# Nanobody edits against a gamma-glutamylcyclotransferase family protein

The target is a gamma-glutamylcyclotransferase family protein from Rhodothermales.

Target sequence: MTNAPSHLMTYGSLMQATGMQQKLGVAPQLAFEAPCHVHGRLYDLGDFPGAVPVQEGAGDDEDATVQGELYRLRSTNVLTRIDQYEGYDPNRESASLFVRRPVIAKPMDIRAWIYWYNGSVDGVPVVESGQWPAGHQGAA

Starting nanobody, numbered sequentially along its chain: EVQLVESGGGQVETGGSLRLSCQASGSLSSIKEIAWFRQRPGKEREFVATIWIANGIITYGSSVKGRFTISRDNAKSTVYLQMNSLKPEDTAVYYCYAHPRRGDSWGQGTQVTVSS

This is the structural model for those sequences.
């Protein structure tokens, strides 16, 4: 089998509490395994969060974490639907709203897909806790 | 770095109860979350329960929800896992995990054996 991740880490509108997995019809393909965290910095984009990878040796960024949920993918075909939702086009990555990349999800050290925000974060508030707040019911 | 010591494991009959303890070095206030994981014979380590220290949010694994309760005692720097209605499939080594500001810390594990 290839080295492609068999897991997905979510940290925003695709977390369990939002109901978005059901709305997108992807819930049957996502088996929740555990809470997890990854090295990254979380930003408040208003209606949804965006995480960005942190640069090694960039001062205070070494401790930055993004909190989320780890899912096993029952089928990799589900990524097509999630890519569409996240605005990821693998043929036009620079134009994508989010980009999908491998990451190591802690504490279980499992390789997982994550969607990194691909826009500018200049002037965007940081979510210092790394945890997207419990949203309104129905918030996307 | 935080040190974790689990205790409270042992043997119990189906339907019985046990309470596991995880004592952390230092104050719980320096820790983001404390969780329990378990490893059943021949299986991968699986999530059991977690508590986020600052806001008190608790999450349970689906196989234990309704039967297990996680709680804490800040004065003793201890997190507990109350395990009720135990089944043979709960037999596992139970590990305490802490996510402090830096790194991750795991306990040594405590054996729980649920007999028929």
């Amino acid at each position: 089998m290839t080295n492609a991740p068999s897991h997905l880490m979510t940290y925003g509108s695709l977390m369990q509490a939002t109901g978005m997995q059901q709305k997108l019809g992807v819930a049957p393909q996502l088996a929740f395994e555990a809470p997890c965290h990854v090295h990254g910095r979380l930003y408040d984009l208003g209606d949804f969060p965006g995480a960005v990878p942190v640069q090694e040796g960039a001062g205070d960024d070494e401790d930055a974490t993004v909190q989320g949920e780890l899912y096993r993918l029952r089928s990799t075909n589900v990524l097509t639907r999630i890519d569409q939702y996240e605005g990821y086009d693998p043929n036009r990555e620079s134009a994508s709203l989010f980009v999908r990349r491998p990451v190591i999800a802690k504490p279980m050290d499992i390789r997982a897909w994550i969607y990194w925000y691909n826009g500018s974060v200049d002037g965007v508030p940081v979510v210092e806790s790394g945890q997207w707040p419990a949203g309104h019911q129905g918030a996307a | 770095e935080v040190q974790l010591v689990e205790s409270g494991g042992g043997q119990v009959e189906t339907g019985g109860s046990l309470r596991l303890s995880c004592q952390a070095s230092g104050s719980l206030s320096s820790i983001k979350e404390i969780a329990w994981f378990r490893q059943r014979p021949g299986k991968e380590r699986e999530f059991v329960a977690t508590i986020w220290i600052a806001n008190g949010i608790i999450t349970y694994g689906s196989s234990v929800k309704g039967r297990f309760t996680i709680s804490r005692d800040n004065a003793k720097s201890t997190v507990y896992l109350q395990m009720n209605s135990l089944k043979p499939e709960d037999t596992a080594v139970y590990y305490c995990y802490a996510h402090p500001r830096r790194g991750d810390s795991w306990g040594q594990g405590t054996q729980v054996t649920v007999s028929s």

All structures and binding effects here are computed, and none has been measured in the laboratory.

## Step 1

The starting nanobody has no reliable modeled position on the target, so its contacts are unknown. What happens when E33R in CDR1 and D104V in CDR3 replace two of its acidic residues?

Result: The predicted effect is negative. The variant cannot be placed either, leaving no contacts to explain the decline. The starting design remains the parent sequence, the best so far and the basis for further edits.

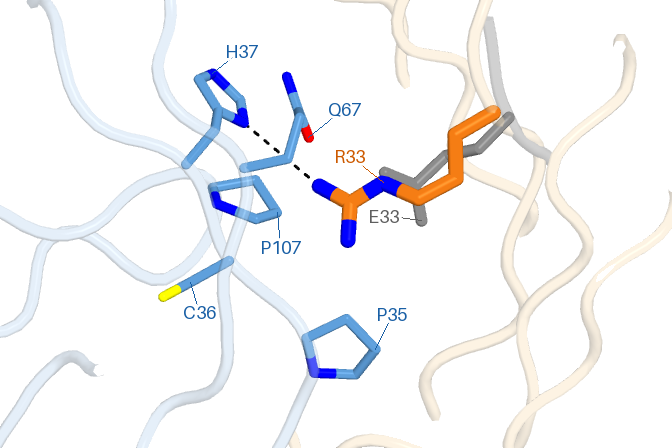
E33R near target Pro35, His37 and Gln67, with the old side chain in gray, the new one in orange and target residues in blue. Dashes in these pictures mark polar contacts in a single prediction; the text follows the consensus of the predictions, so the two can differ.

## Step 2

W52Y puts a smaller aromatic ring in CDR2, and R101K exchanges one positive side chain for another in CDR3. Neither old residue has known contacts. How does the design respond?

Result: It is more likely to bind, by the model, and becomes the parent sequence. The binder now takes a defined position, with Tyr52 brushing target Pro35, Gln67, Gly68 and Gln131, and Lys101 just reaching target Asp63. The smaller side chains may fit more easily, but this step cannot separate their contributions.

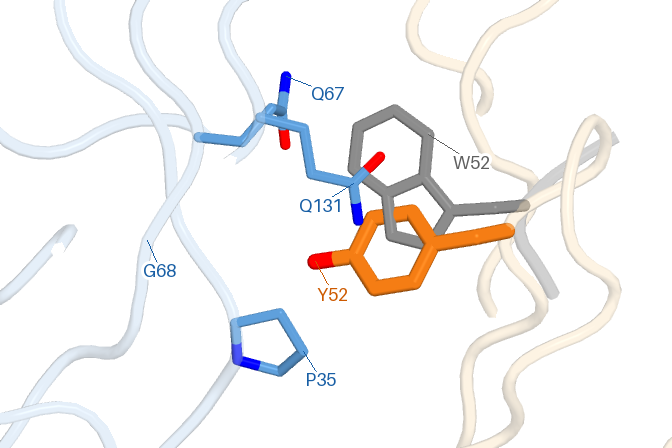
W52Y beside target Pro35, Gln67, Gly68 and Gln131.

## Step 3

In the binder's CDR3, Tyr97 rests against target Pro107, and Asp104 hydrogen-bonds to target His37. What follows when Y97V and D104T make both side chains small and branched?

Result: The pair is predicted to diminish binding greatly and is discarded. The model no longer settles on a complex. Disturbing both contacts together may leave CDR3 poorly anchored.

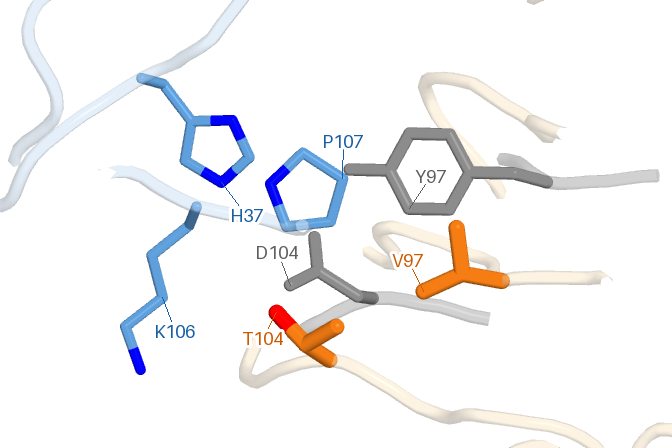
Y97V and D104T with target His37, Lys106 and Pro107.

## Step 4

Y52D puts a negative charge where binder Tyr52 grazes target Pro35, Gln67, Gly68 and Gln131. Y97F removes the hydroxyl from the ring lying on target Pro107. What is their joint effect?

Result: By the model, the variant is less likely to bind, so the parent sequence stays. Its placement is uncertain, and either edit could be responsible.

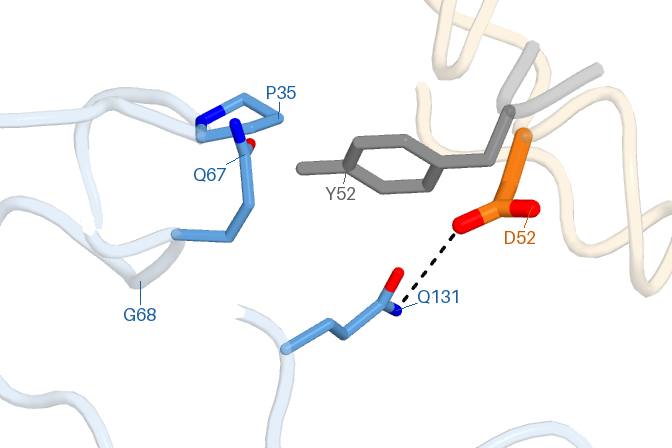
Y52D alongside target Pro35, Gln67, Gly68 and Gln131.

## Step 5

Binder Tyr97 lies against target Pro107. What does Y97F do alone, keeping the ring without its hydroxyl?

Result: The predicted effect is strongly negative, and the edit is dropped. No dependable binding arrangement remains. Phenylalanine should still be able to stack on proline, so the hydroxyl may matter to the polar surroundings in this sequence, although the contacts do not show how.

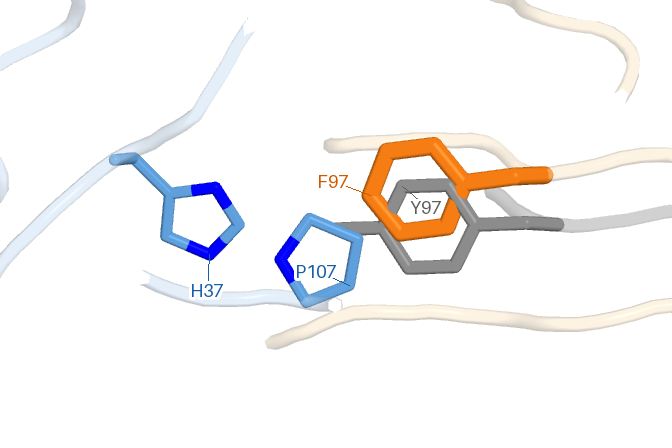
Y97F next to target His37 and Pro107.

## Step 6

Y52H changes the binder ring that skims target Pro35, Gln67, Gly68 and Gln131, while Y97D replaces the ring on target Pro107 with an acid. How does this pair fare?

Result: The model rates it far less likely to bind, and neither edit is kept. The binder has no clear place on the target. A carboxylate is plausibly a poor partner for proline's nonpolar ring, though Y52H may contribute too.

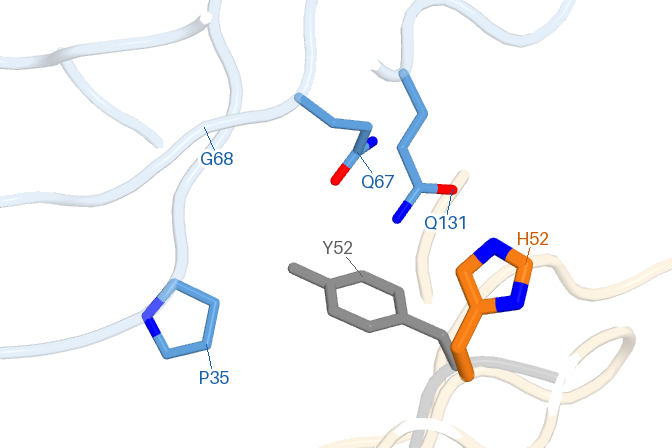
Y52H, overlaid on the earlier design's pose, with target Pro35, Gln67, Gly68 and Gln131.

## Step 7

His99 in the binder's CDR3 sits against target His37 and Thr65. What happens when H99Q trades its ring for a flexible amide?

Result: The edit is predicted to boost binding and joins the parent sequence. Gln99 stays against target His37 but leaves Thr65, while binder Asn55 in CDR2 gains a hydrogen bond to target Gln131. That change in another loop suggests that glutamine lets the whole nanobody seat itself more favorably.

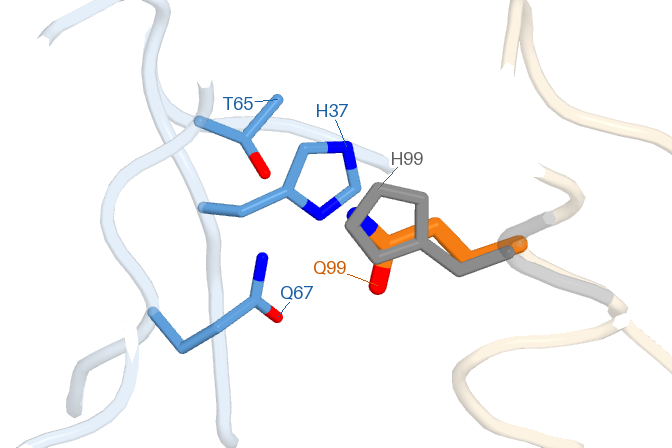
H99Q among target His37, Thr65 and Gln67.

## Step 8

Binder Lys32 in CDR1 hydrogen-bonds to target Thr65, as binder Asn55 does to target Gln131. What comes of enlarging both with K32R and N55Y?

Result: A large negative effect is predicted, so the parent sequence stands. Arg32 keeps the bond to target Thr65 and adds one to the backbone of target Ser129, but Tyr55 makes no lasting contact. Losing the Asn55 bond may outweigh the gain, although arginine could carry its own cost.

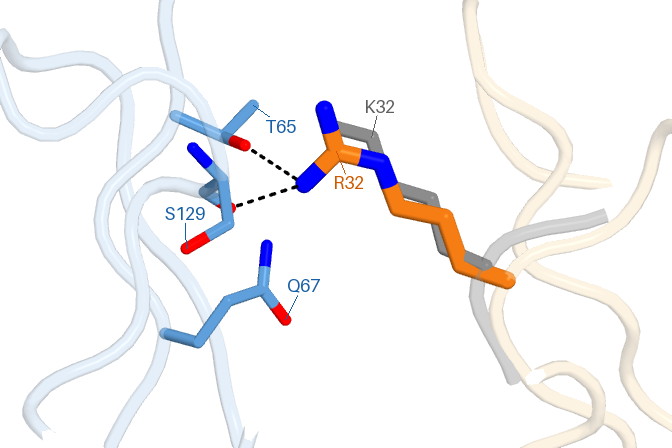
K32R with target Thr65, Gln67 and Ser129.

## Step 9

Thr59 in the binder's CDR2 presses against target Phe32, while Pro100 in CDR3 has no stable target contact. How do T59S and P100G affect the design?

Result: The predicted effect is positive, and both edits carry forward. Ser59 only grazes target Phe32, Gly100 has no steady partner, and binder Tyr52 eases away from target Gln131. These lighter contacts do not explain the gain. Glycine might let CDR3 relax, but neither edit is tested alone.

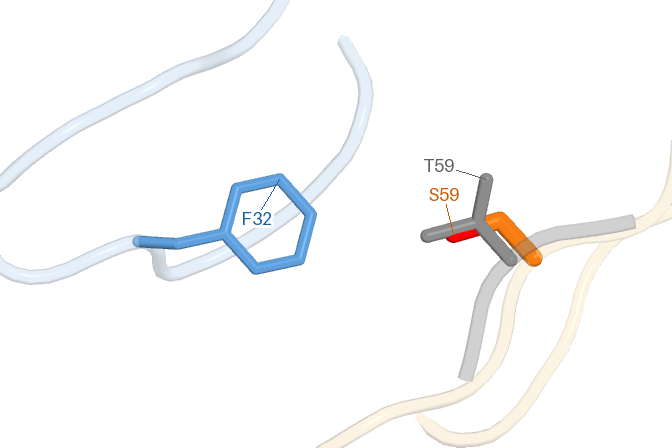
T59S beside target Phe32.

## Step 10

Binder Tyr52 lightly meets target Pro35, Gln67 and Gln131. Binder Asn55 hydrogen-bonds to that same Gln131, and Lys101 brushes target Asp63. What do Y52N, N55Y and K101V do together?

Result: They are predicted to diminish binding and are set aside. Asn52 retains only a faint contact with target Gln131, Tyr55 leans on that residue without the hydrogen bond, and Val101 loses touch with target Asp63. As in step 8, giving up the Asn55 bond is a plausible but unisolated cause.

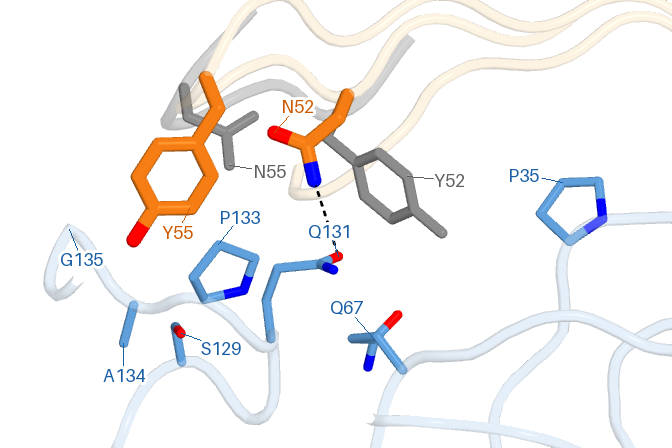
N55Y and Y52N near target Pro35, Gln67, Ser129 and Gln131.

## Step 11

Binder Tyr97 still rests on target Pro107. What happens when Y97V is the only edit?

Result: The variant is much less likely to bind, by the model, and tyrosine stays. The complex becomes poorly defined. With these neighboring residues, valine may be unable to make up for the lost ring and hydroxyl.

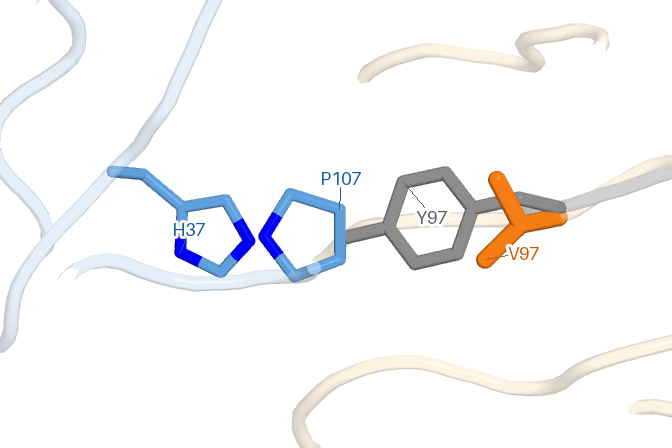
Y97V, superimposed on the earlier design's pose, with target His37 and Pro107.

## Step 12

Binder Tyr52 makes glancing contact with target Pro35, Gln67 and Gln131. What is the effect of Y52W, which restores the starting residue?

Result: The predicted effect is negative, so Tyr52 is retained. Trp52 lies more firmly against target Gln67 and Gln131 but no longer meets Pro35. Closer packing is not always an advantage: the bulky indole may suit these polar side chains less well than tyrosine does.

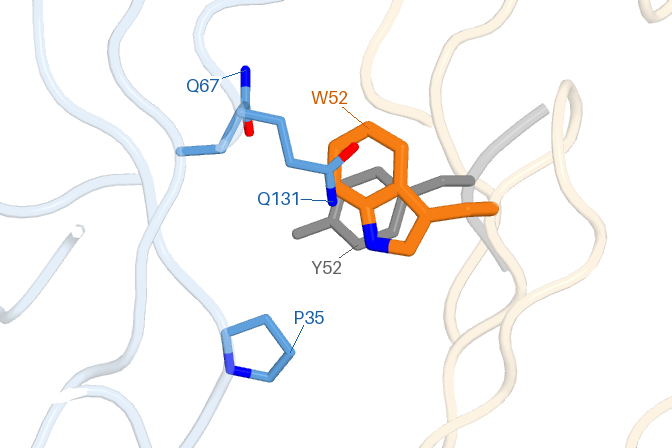
Y52W with target Pro35, Gln67 and Gln131.

## Step 13

In the binder's CDR1, Ile31 has no persistent target contact and Glu33 grazes target Pro35 and Gln67. Binder Tyr97 lies on target Pro107. How does the combination of I31L, E33S and Y97V fare?

Result: It is predicted to boost binding, and all three edits enter the parent sequence. Leu31 and Ser33 make no steady target contact, Val97 sits against target Pro107, and binder Asp104 now also packs against that proline. Because Y97V alone is strongly unfavorable, one or both CDR1 edits apparently change what position 97 can accept. Perhaps removing the long, charged glutamate lets the surfaces approach differently.

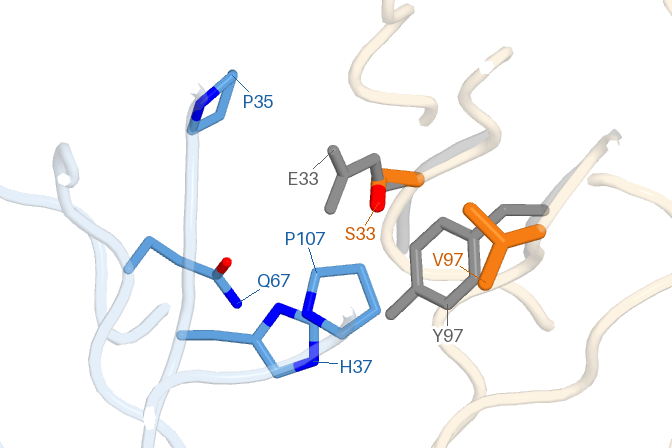
Y97V and E33S near target Pro35, His37, Gln67 and Pro107.

## Step 14

Binder Lys32 hydrogen-bonds to target Thr65, while binder Asp104 hydrogen-bonds to target His37 and lies against Pro107. What happens when K32Q and D104N replace both charges with neutral amides?

Result: Binding becomes less likely, by the model, and the edits are dropped. Gln32 and Asn104 preserve those interactions, so the contacts do not explain the decline. One or both charges may strengthen the hydrogen bonds or supply longer-range attraction.

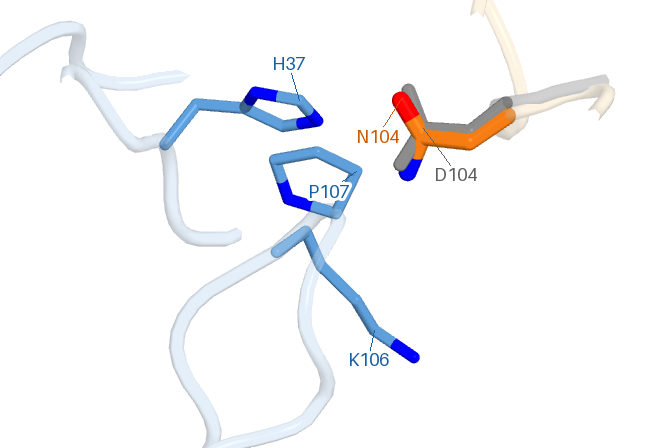
D104N beside target His37, Lys106 and Pro107.

## Step 15

Binder Tyr52 skims target Pro35, Gln67, Gly68 and Gln131, and binder Asp104 engages target His37 and Pro107. What follows when Y52I and D104L make both positions aliphatic?

Result: The pair is predicted to diminish binding sharply, leaving the parent sequence unchanged. The model cannot place the variant reliably. Leucine's side chain cannot hydrogen-bond to target His37, which may be part of the cost, alongside the loss of tyrosine.

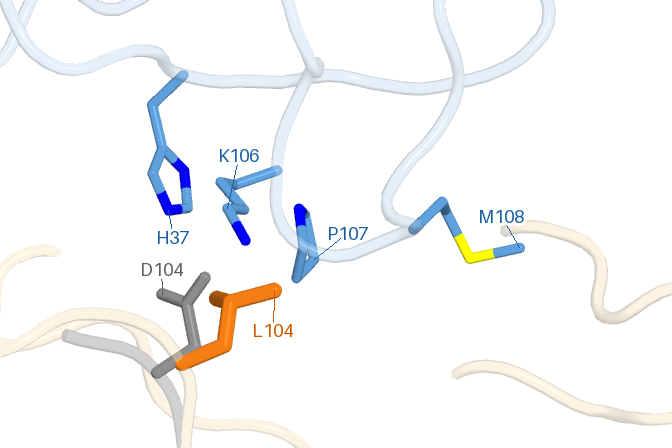
D104L, laid over the earlier design's pose, with target His37, Lys106, Pro107 and Met108.

## Step 16

Binder Gln99 now hydrogen-bonds to target Gln67 as well as resting on His37, while binder Lys101 has no consistent partner. What do Q99R and K101I do to the design?

Result: Their predicted effect is strongly negative, and neither is adopted. No trustworthy complex emerges. Arginine may be too long or too highly charged for glutamine's site, though an effect of K101I cannot be excluded.

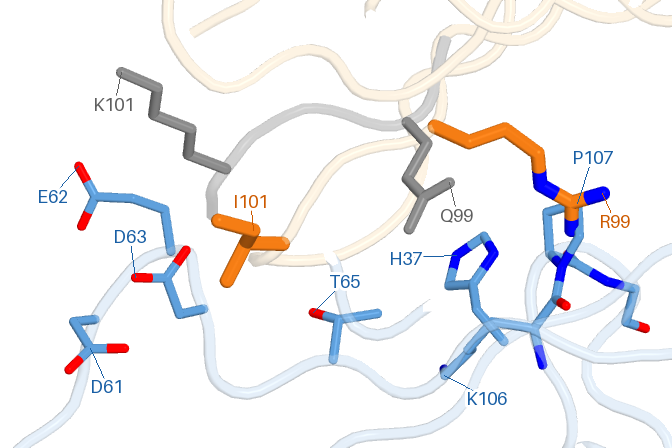
Q99R and K101I, placed on the earlier design's pose, near target His37, Asp63, Thr65 and Lys106.

## Step 17

Thr50 in the binder's CDR2 sits against target Pro35. Binder Tyr52 brushes target Pro35, Gln67, Gly68 and Gln131, and binder Asp104 meets target His37 and Pro107. How do T50V, Y52W and D104G change matters?

Result: The model finds the variant far less likely to bind, so all three are rejected. Its position on the target is unresolved. Y52W is unfavorable alone in step 12, and glycine removes the side chain that bonds to target His37, so the costs may accumulate. The role of T50V is unknown.

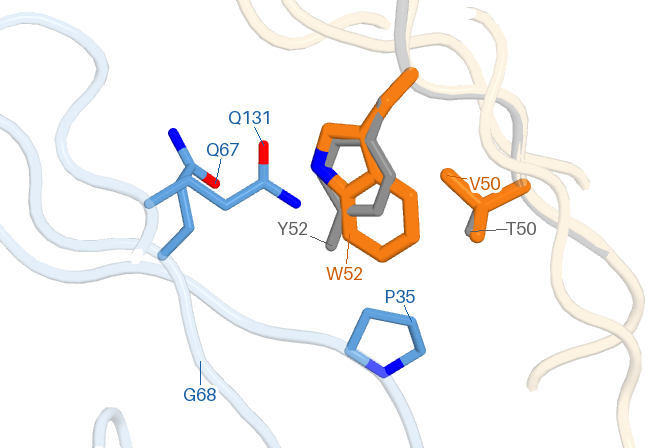
Y52W and T50V, overlaid on the earlier design's pose, with target Pro35, Gln67, Gly68 and Gln131.

## What this target wants from a binder

The best design comes from step 13 and carries I31L, E33S, W52Y, T59S, Y97V, H99Q, P100G and R101K. By the model, it is far more likely to bind than the starting nanobody, and its interface is predicted with confidence.

Final sequence: EVQLVESGGGQVETGGSLRLSCQASGSLSSLKSIAWFRQRPGKEREFVATIYIANGIISYGSSVKGRFTISRDNAKSTVYLQMNSLKPEDTAVYYCVAQGKRGDSWGQGTQVTVSS

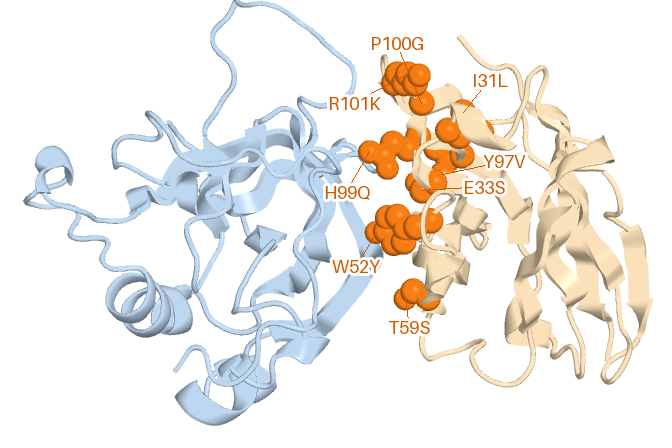
The whole final complex, with the target in pale blue, the binder in pale orange and side chains that differ from the start as orange spheres.

The predictions favor nonpolar cover for two target patches. Target Pro107, in a loop, is met by binder Val97 and Asp104 and by framework residues Phe37 and Trp106, with Phe37 also reaching target Ala34 and Met108. Along a target strand, binder Phe47 covers Phe32, Ala34 and Pro35, and binder Thr50 adds contact with Pro35. The framework aromatics are never edited, so their importance is inferred from the structure alone.

Around these patches, the predictions favor polar binder side chains that form hydrogen bonds: Lys32 to target Thr65, Asn55 to target Gln131, Gln99 to target Gln67, and Asp104 to target His37. They prefer glutamine to histidine at binder position 99 and tyrosine to tryptophan at 52. Valine at 97 is favored only in the design that also carries I31L and E33S.

The predictions argue against replacing binder Tyr97 on its own. With less certainty, because these edits come in combinations, they also disfavor removing the acid at 104, neutralizing Lys32, or introducing tyrosine at 55 or arginine at 99.